# A nanobody against ribosomal protein L7Ae

Target, ribosomal protein L7Ae from Eubacteriales: MTSKDRVYGMLGLAMRAGKLVSGSDAVIGAIRSGGVELLIITKDISRNSLEKILKNTGDKEITCYSFGTSEELGYALGKPDRTVAAIMDKSFAEGVSAILENINEEEDT

Starting nanobody (VHH): EVQLVESGGGLVQPGGSLRLSCAASDYISRFAVMGWYRQAPGKGREFVAAIILGILTRYADSVKGRFTISRDNSKNTVYLQMNSLRAEDTAVYYCAAKYGLGGDFDYWGQGTQVTVSS

Structure prediction before any mutation:
Amino acid sequence: MTSKDRVYGMLGLAMRAGKLVSGSDAVIGAIRSGGVELLIITKDISRNSLEKILKNTGDKEITCYSFGTSEELGYALGKPDRTVAAIMDKSFAEGVSAILENINEEEDT
Amino acid sequence: EVQLVESGGGLVQPGGSLRLSCAASDYISRFAVMGWYRQAPGKGREFVAAIILGILTRYADSVKGRFTISRDNSKNTVYLQMNSLRAEDTAVYYCAAKYGLGGDFDYWGQGTQVTVSS
């Protein structure tokens, strides 16, 4: 079981627990309300979509990882292609961050 | 602890070019934003350029069209290509990085001197 599979497993769990929103509009709404603990943004996000997210972050410091593709994220969440997801729960965010930090080490030779 | 190390500074004539490099002790793909700032003697630190998630670039008006920021994940390095250099570009150039969107940069390099002089 790869570290990538573990990240997507955790994202699926967060979604089923009601602790994750996905899609640009839902994520922007979550950013504005101040409840986002972690952003996952796919590597294939369009320039326009990323601009919209940046415009809505303002002075807020929101931890963000670039990870995977929109097809992979959508599949993990049981949704159509998704370019962005926001984790609203500190424990899920910490768990996903820990895996993501280790992925870079594990994938180097 | 994350370390950023700049290189490529030096003395150059007006109209010349330099390429600055910033090597990171962590994988640069993990940073949401990497950028360059500069500080001339007696002045505050000013924004020069940023690259966001490897997708978007931002430039200060004073350098737009002359400077190009780029990222090479395979070399774990961010570059600042500086063309058509002017005396006003003389400064210490700092690499900066952060994991988040918004907020202040978390990590700064020690800086590399760029001097544009005849």

## The site

The site spans the target's helix from Arg47 to Leu54, the loop and strand from Thr57 to Ser66, nearby Leu39 to Ser46, and an acidic helical stretch from Glu101 to Asp108. The binder starts with CDR1 on the acidic stretch, CDR2 around target Leu50, and CDR3 along the backbone at target Ile62 and Cys64. Numbering is sequential along each chain, not an antibody scheme.

Every structure and outcome here is a model's prediction, not an experimental measurement. Each round applies swaps to the incumbent, the best design so far, and is judged against it.

## CDR3 and the flanking loops

Round 1, R58H+L101Y+D104N, is predicted to be harmful. Binder Arg58 forms a salt bridge with target Glu51 that the shorter, mostly neutral histidine does not keep. Binder Tyr101 retains the backbone hydrogen bond to target Ile62 and the packing on Leu54, but loses Thr57 and Cys64. Binder position 104 has no steady contact either way. Either loss could explain the result.

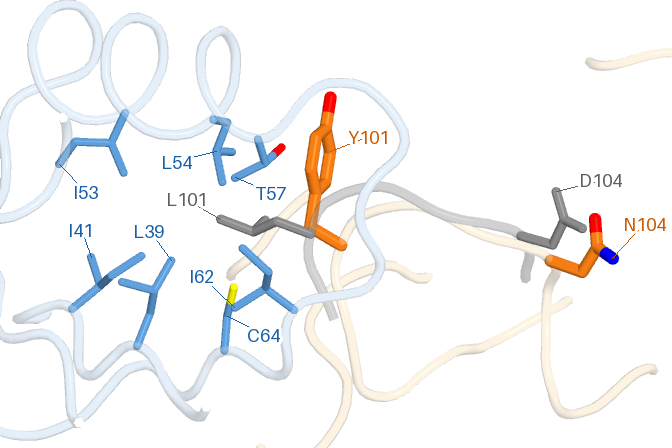
L101Y and D104N near target Leu54, Thr57, Ile62 and Cys64, with old side chains gray, new ones orange and target residues blue. The close-ups each come from a single predicted structure, whose polar contacts are dashed; the text follows the consensus of the predictions, so the two can differ.

In round 2, R30Y+Y99E+L101F, the modelled interface deteriorates. Binder Tyr30 still hydrogen-bonds to target Glu101, but packs on Tyr65 where arginine packed on Asn104. Binder Glu99 keeps the backbone bond to target Cys64, though it adds negative charge near an acidic loop. Binder Phe101 reaches further, to target Leu39 and Ile41, so wider packing does not guarantee a better design.

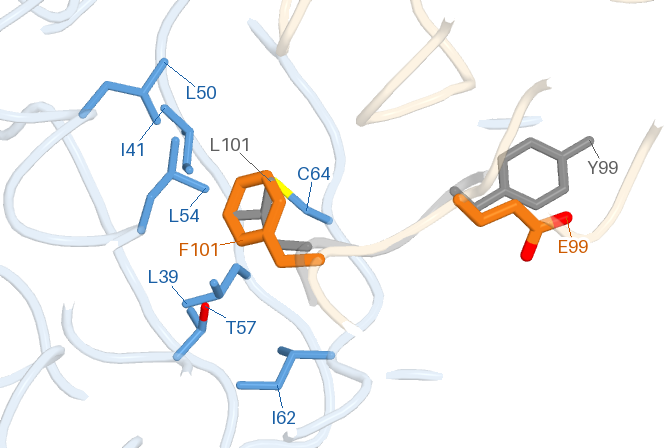
L101F and Y99E with target Leu39, Ile41, Leu54 and Cys64.

Round 3's Y27F+I55G is predicted to impair binding severely, and the model cannot place the binder with confidence. Binder Tyr27 had hydrogen-bonded to target Asp108 and the Asn104 backbone, and phenylalanine lacks its hydroxyl. Glycine removes the side chain with which binder Ile55 packed on target Leu50, and may loosen CDR2.

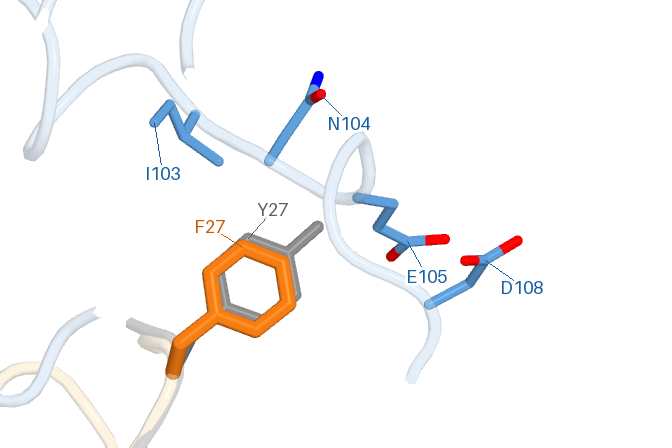
Y27F beside target Asn104, Glu105 and Asp108.

## CDR2 and the Leu50 helix

Round 4 tries I52L alone and yields a poorer predicted binder. Binder Ile52 packs on target Leu54, whereas leucine only grazes Leu50. The pose shifts, and the binder loses the salt bridge to target Glu51 and packing on Glu101 and Thr57. The two side chains are isomers, so shape appears to matter here, perhaps through isoleucine's branch close to the backbone.

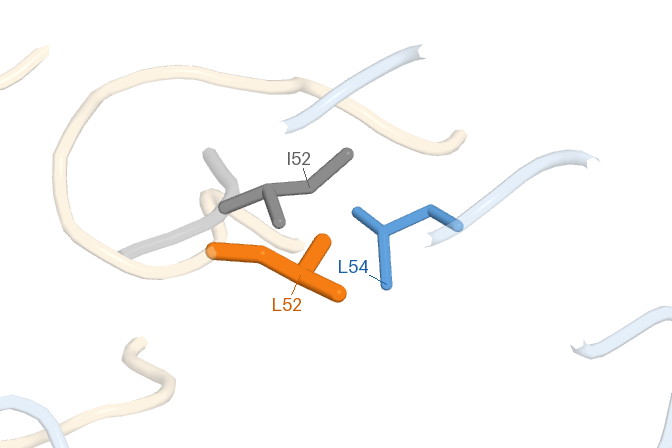
I52L next to target Leu54.

R58N+G102Y, in round 5, is predicted to destabilize the complex greatly, leaving no reliable pose. Neutral asparagine cannot replace binder Arg58 in the salt bridge with target Glu51. Binder Gly102 lies lightly against the target's Thr57 to Glu61 loop, where a ring may not fit.

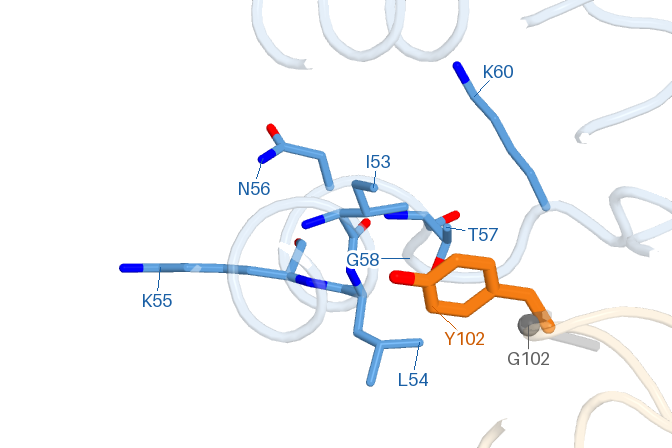
G102Y laid onto the earlier design's pose, near target Leu54, Thr57, Gly58 and Lys60.

With Y27E+L53V+L56R in round 6, the modelled interface deteriorates sharply and the binder's placement becomes uncertain. Valine shortens binder Leu53, which had packed on target Ile41, Leu50, Cys64 and Ser66. Binder Arg56 puts a positive charge where leucine lay against target Arg47 and Leu50, and binder Glu27 puts a negative one by the acidic stretch. Any of these could be responsible.

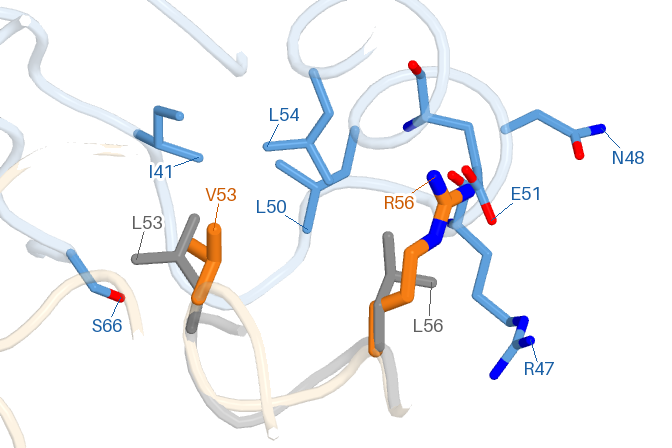
L56R and L53V laid onto the earlier design's pose, with target Ile41, Arg47, Leu50 and Glu51.

## CDR1 and the CDR3 tip

Round 7's single swap, Y27D, is predicted to impair binding. Binder Asp27 gives up tyrosine's contacts with target Asn104, Glu105 and Asp108 and pairs with Lys43 instead. Binder Ile55 gains a backbone bond to target Arg47, but binder Arg30 stops packing on target Glu101 and Asn104. The acidic stretch probably repels the aspartate, and the new salt bridge does not compensate.

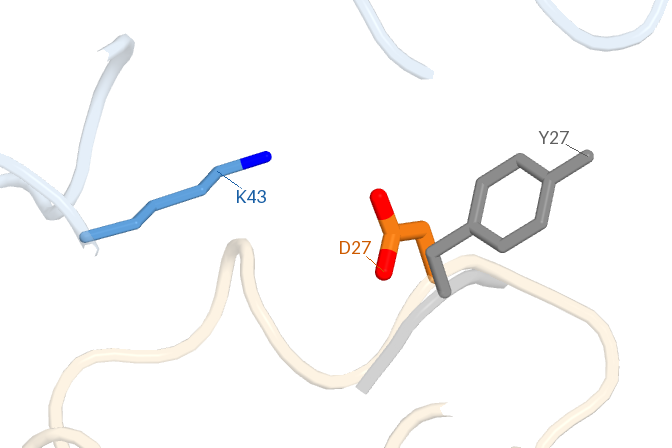
Y27D with target Lys43, the old binder laid onto the new pose.

Round 8, Y27S+G100M+G102Q, gives a far poorer predicted binder. Binder Ser27 keeps only the packing on target Asn104. Binder Met100 gains packing on target Glu61 and Thr63, and binder Gln102 engages target Thr57, Gly58 and Lys60. However, binder Leu101 loses its backbone bond to target Ile62 and its packing on Thr57, suggesting that the new side chains displace CDR3.

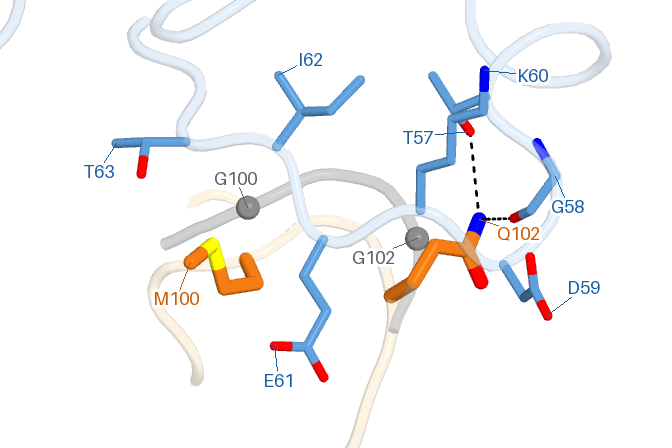
G102Q and G100M along the target's Thr57 to Thr63 segment.

L101V, in round 9, is predicted to be helpful and becomes the incumbent. Like leucine, binder Val101 packs on target Leu54, Thr57 and Cys64 and bonds to the Ile62 backbone. The gains are next door: binder Lys98 packs on target Glu61, binder Gly100 hydrogen-bonds to the same residue, and binder Gly103 pairs backbones with target Gly58. The smaller side chain seems to let CDR3 settle closer.

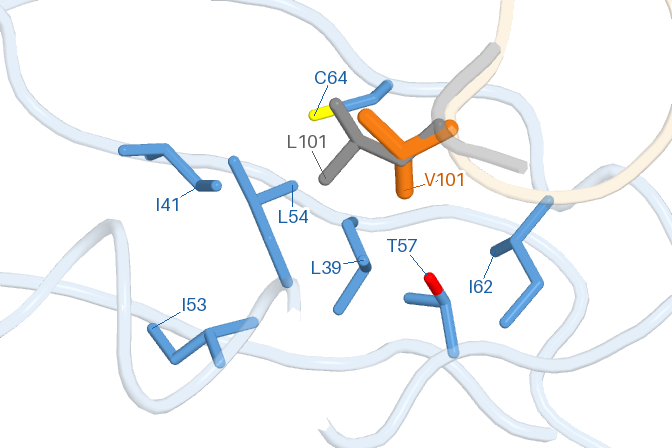
L101V among target Leu54, Thr57, Ile62 and Cys64.

Round 10, R30S, is predicted to be very harmful. Binder Arg30 packs on target Glu101 and bonds to its backbone, while serine merely brushes Tyr65. CDR3 also suffers, losing its packing on target Glu61 and its backbone bonds to Cys64 and Gly58. In this design the arginine may be an anchor that steadies the whole pose.

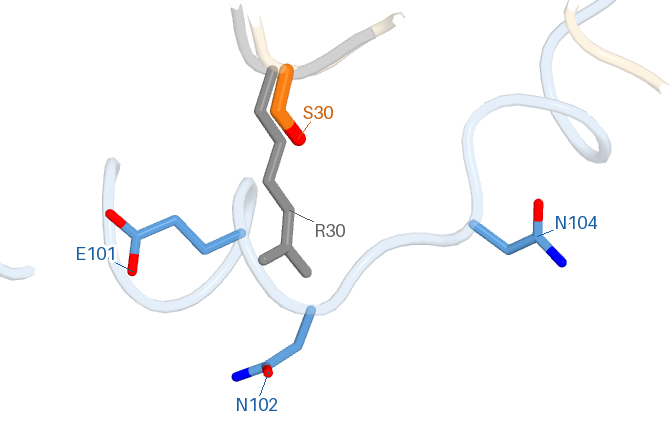
R30S near target Glu101, Asn102 and Asn104.

Round 11 combines L56F+Y99N+V101I and is predicted to destabilize the complex. Binder Phe56 trades target Glu51 for Ile45 and Ser46, and binder Ile101 adds target Leu39. Binder Asn99 keeps a backbone bond to target Glu61 but loses the one to Cys64. Binder Ile55 moves from target Leu50 to Lys43, and packing on target Glu101 and Glu61 disappears. No single swap can be blamed.

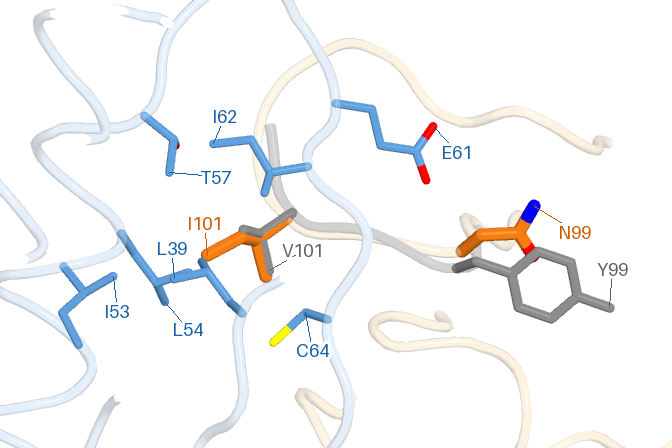
V101I and Y99N with target Leu39, Leu54, Glu61 and Cys64.

## Around target Lys43, Arg47 and Glu61

Under round 12's Y27R+I55L+L56F the modelled interface improves, and all three swaps are carried forward. Binder Tyr27, by now packing only on target Glu105, becomes an arginine against Asp108, a charge suited to that surface. Binder Leu55 leaves target Leu50 for Lys43 and Ser66, while binder Phe56 spreads over target Ile45, Ser46, Arg47 and Leu50.

CDR2 also gains backbone bonds, from binder Leu53 to target Ser66 and from binder Thr57 to target Arg47. These gains may outweigh CDR3's lost packing on target Glu61 and lost bond to Cys64. The credit belongs to the combination, especially as L56F also appears in round 11.

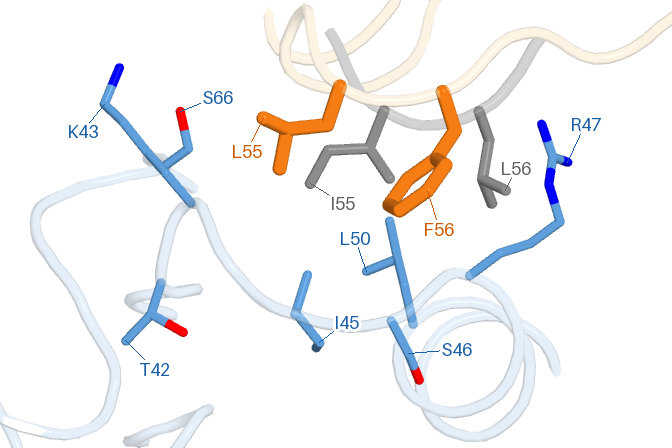
L56F and I55L against target Lys43, Ile45, Arg47, Leu50 and Ser66.

S29L+L55M+F56Y, in round 13, is predicted to be harmful. Binder Leu29 replaces serine's hydrogen bond to target Asp108 with packing on Asn104. Binder Met55 keeps target Lys43 but loses Ser66, as does the backbone of binder Leu53. Binder Tyr56 preserves the ring's packing and adds a bond to the target Ile45 backbone, apparently too little to offset the losses.

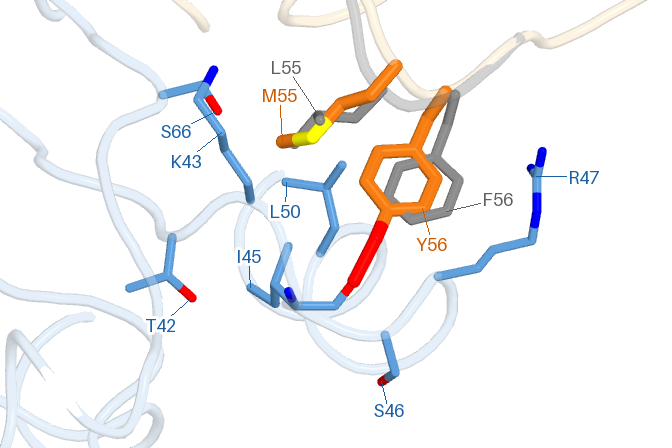
F56Y and L55M with target Lys43, Ile45, Arg47 and Ser66.

Round 14, G100V+D106G, is predicted to be harmless but no gain, so the incumbent stays. Binder Val100 packs on target Glu61 and Ile62, while binder positions 99 and 100 lose their backbone bonds to that glutamate. Glycine removes binder Asp106's like charge from beside target Glu61. The effects may cancel, or each may be small.

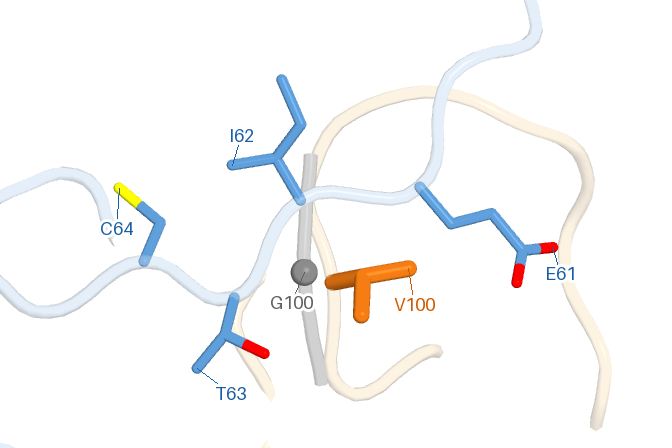
G100V beside target Glu61, Ile62 and Thr63.

Round 15's R30K+L55V+D106E makes a poorer predicted binder. In the incumbent, binder Arg30 forms salt bridges with target Glu101 and Glu105, but lysine scarcely reaches Glu101 despite carrying the same charge. Binder Val55 has no steady contact, and binder Leu53 loses its packing on target Leu50 and its backbone bond to Ser66. Binder Glu106 leaves the like charge near target Glu61 in place.

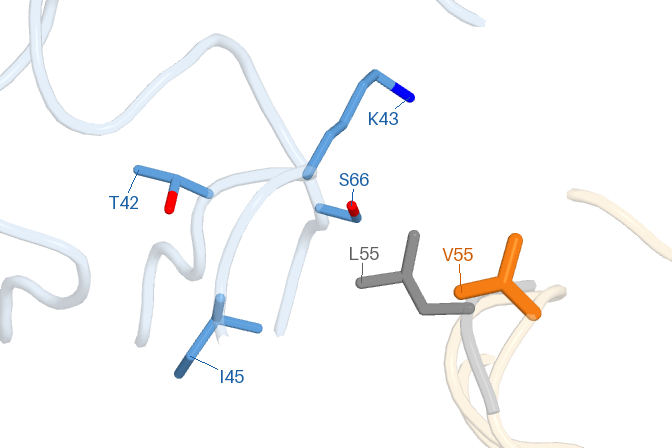
L55V near target Lys43, Ile45 and Ser66.

## The acidic stretch and the hydrophobic patch

R30S+T57S, in round 16, is predicted to stabilize the complex and takes over as the incumbent. Binder Ser30 exchanges arginine's salt bridges for a hydrogen bond to target Glu101, and binder Ser57 keeps the backbone bond to target Arg47. Binder Arg27 now forms a salt bridge with target Glu101, and binder Ser29 gains packing and a backbone bond at target Asn104.

The contrast with round 10 suggests that binder Arg30 becomes dispensable once Arg27 can take over its role. CDR2 also differs between those designs, and T57S is never tested alone, so this remains an inference.

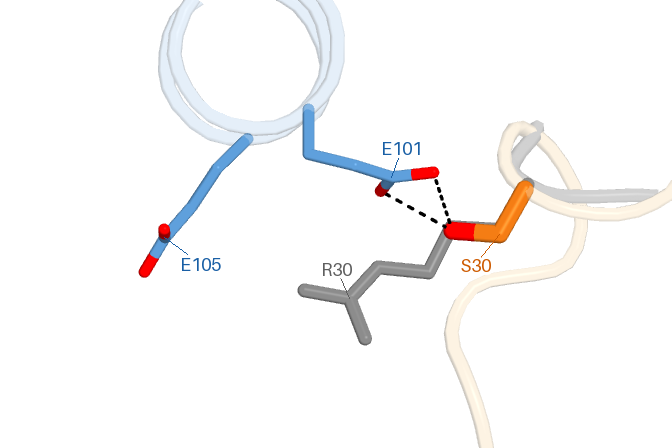
R30S with target Glu101 and Glu105.

Round 17, L53K+V101W+G103N, is predicted to impair binding heavily, and no dependable pose emerges. Lysine brings a charge to the largely hydrophobic seat of binder Leu53, among target Ile41, Leu50, Cys64 and Tyr65. Tryptophan probably overfills binder Val101's space by target Leu54 and Cys64, and asparagine may disturb binder Gly103's backbone pairing with target Gly58.

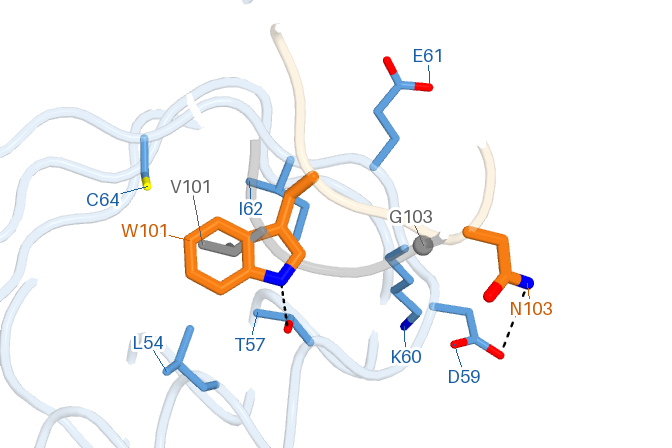
V101W and G103N near target Leu54, Thr57, Ile62 and Cys64.

For I52F+L53Y+L55Y in round 18, the modelled interface deteriorates drastically, again without a trustworthy placement. Three rings replace the aliphatic side chains that pack on target Leu54, the patch around Ile41, and Lys43 and Ser66. Crowding is a plausible cause.

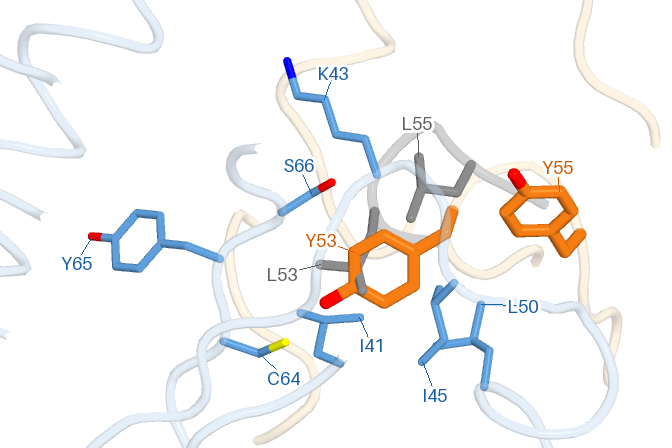
L53Y and L55Y with target Ile41, Lys43, Leu50 and Ser66.

## The resulting complex

The best design is that of round 16, carrying Y27R+R30S+I55L+L56F+T57S+L101V. It is a far better predicted binder than the start, with a confidently modelled interface.

Its sequence: EVQLVESGGGLVQPGGSLRLSCAASDRISSFAVMGWYRQAPGKGREFVAAIILGLFSRYADSVKGRFTISRDNSKNTVYLQMNSLRAEDTAVYYCAAKYGVGGDFDYWGQGTQVTVSS

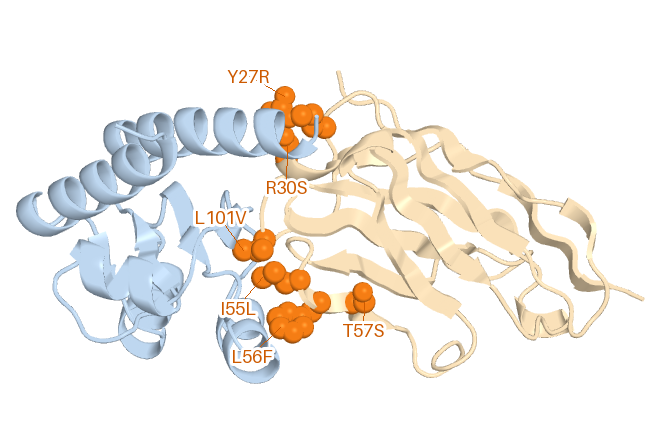
The whole final complex, with the target pale blue, the binder pale orange and side chains that differ from the start as orange spheres.

## What this target wants

The predictions favor aliphatic side chains of modest size at the center: binder Ile52 on target Leu54, binder Leu53 among target Ile41, Leu50 and Cys64, and binder Val101 on target Leu54 and Cys64. Single swaps support isoleucine over leucine at 52 and valine over leucine at 101. At the edge, the favored combination places binder Leu55 by target Lys43 and Ser66, and binder Phe56 across the target's Ile45 to Leu50 segment.

They also favor arginines facing acids: binder Arg58 at target Glu51, and binder Arg27 at target Glu101 and Glu105. Small hydroxyl side chains suit the rest of CDR1, with binder Ser29 bonding to target Asp108 and binder Ser30 to target Glu101. CDR3 holds the target's Gly58 to Ile62 loop largely through its backbone, with glycines at binder positions 102 and 103.

The predictions disfavor an acid at binder position 27, and removing Arg30 with no other arginine in CDR1. On weaker evidence from combined swaps, they also argue against rings at binder positions 52, 53 and 101, a charge at 53, bulk at 102 or 103, and giving up Arg58.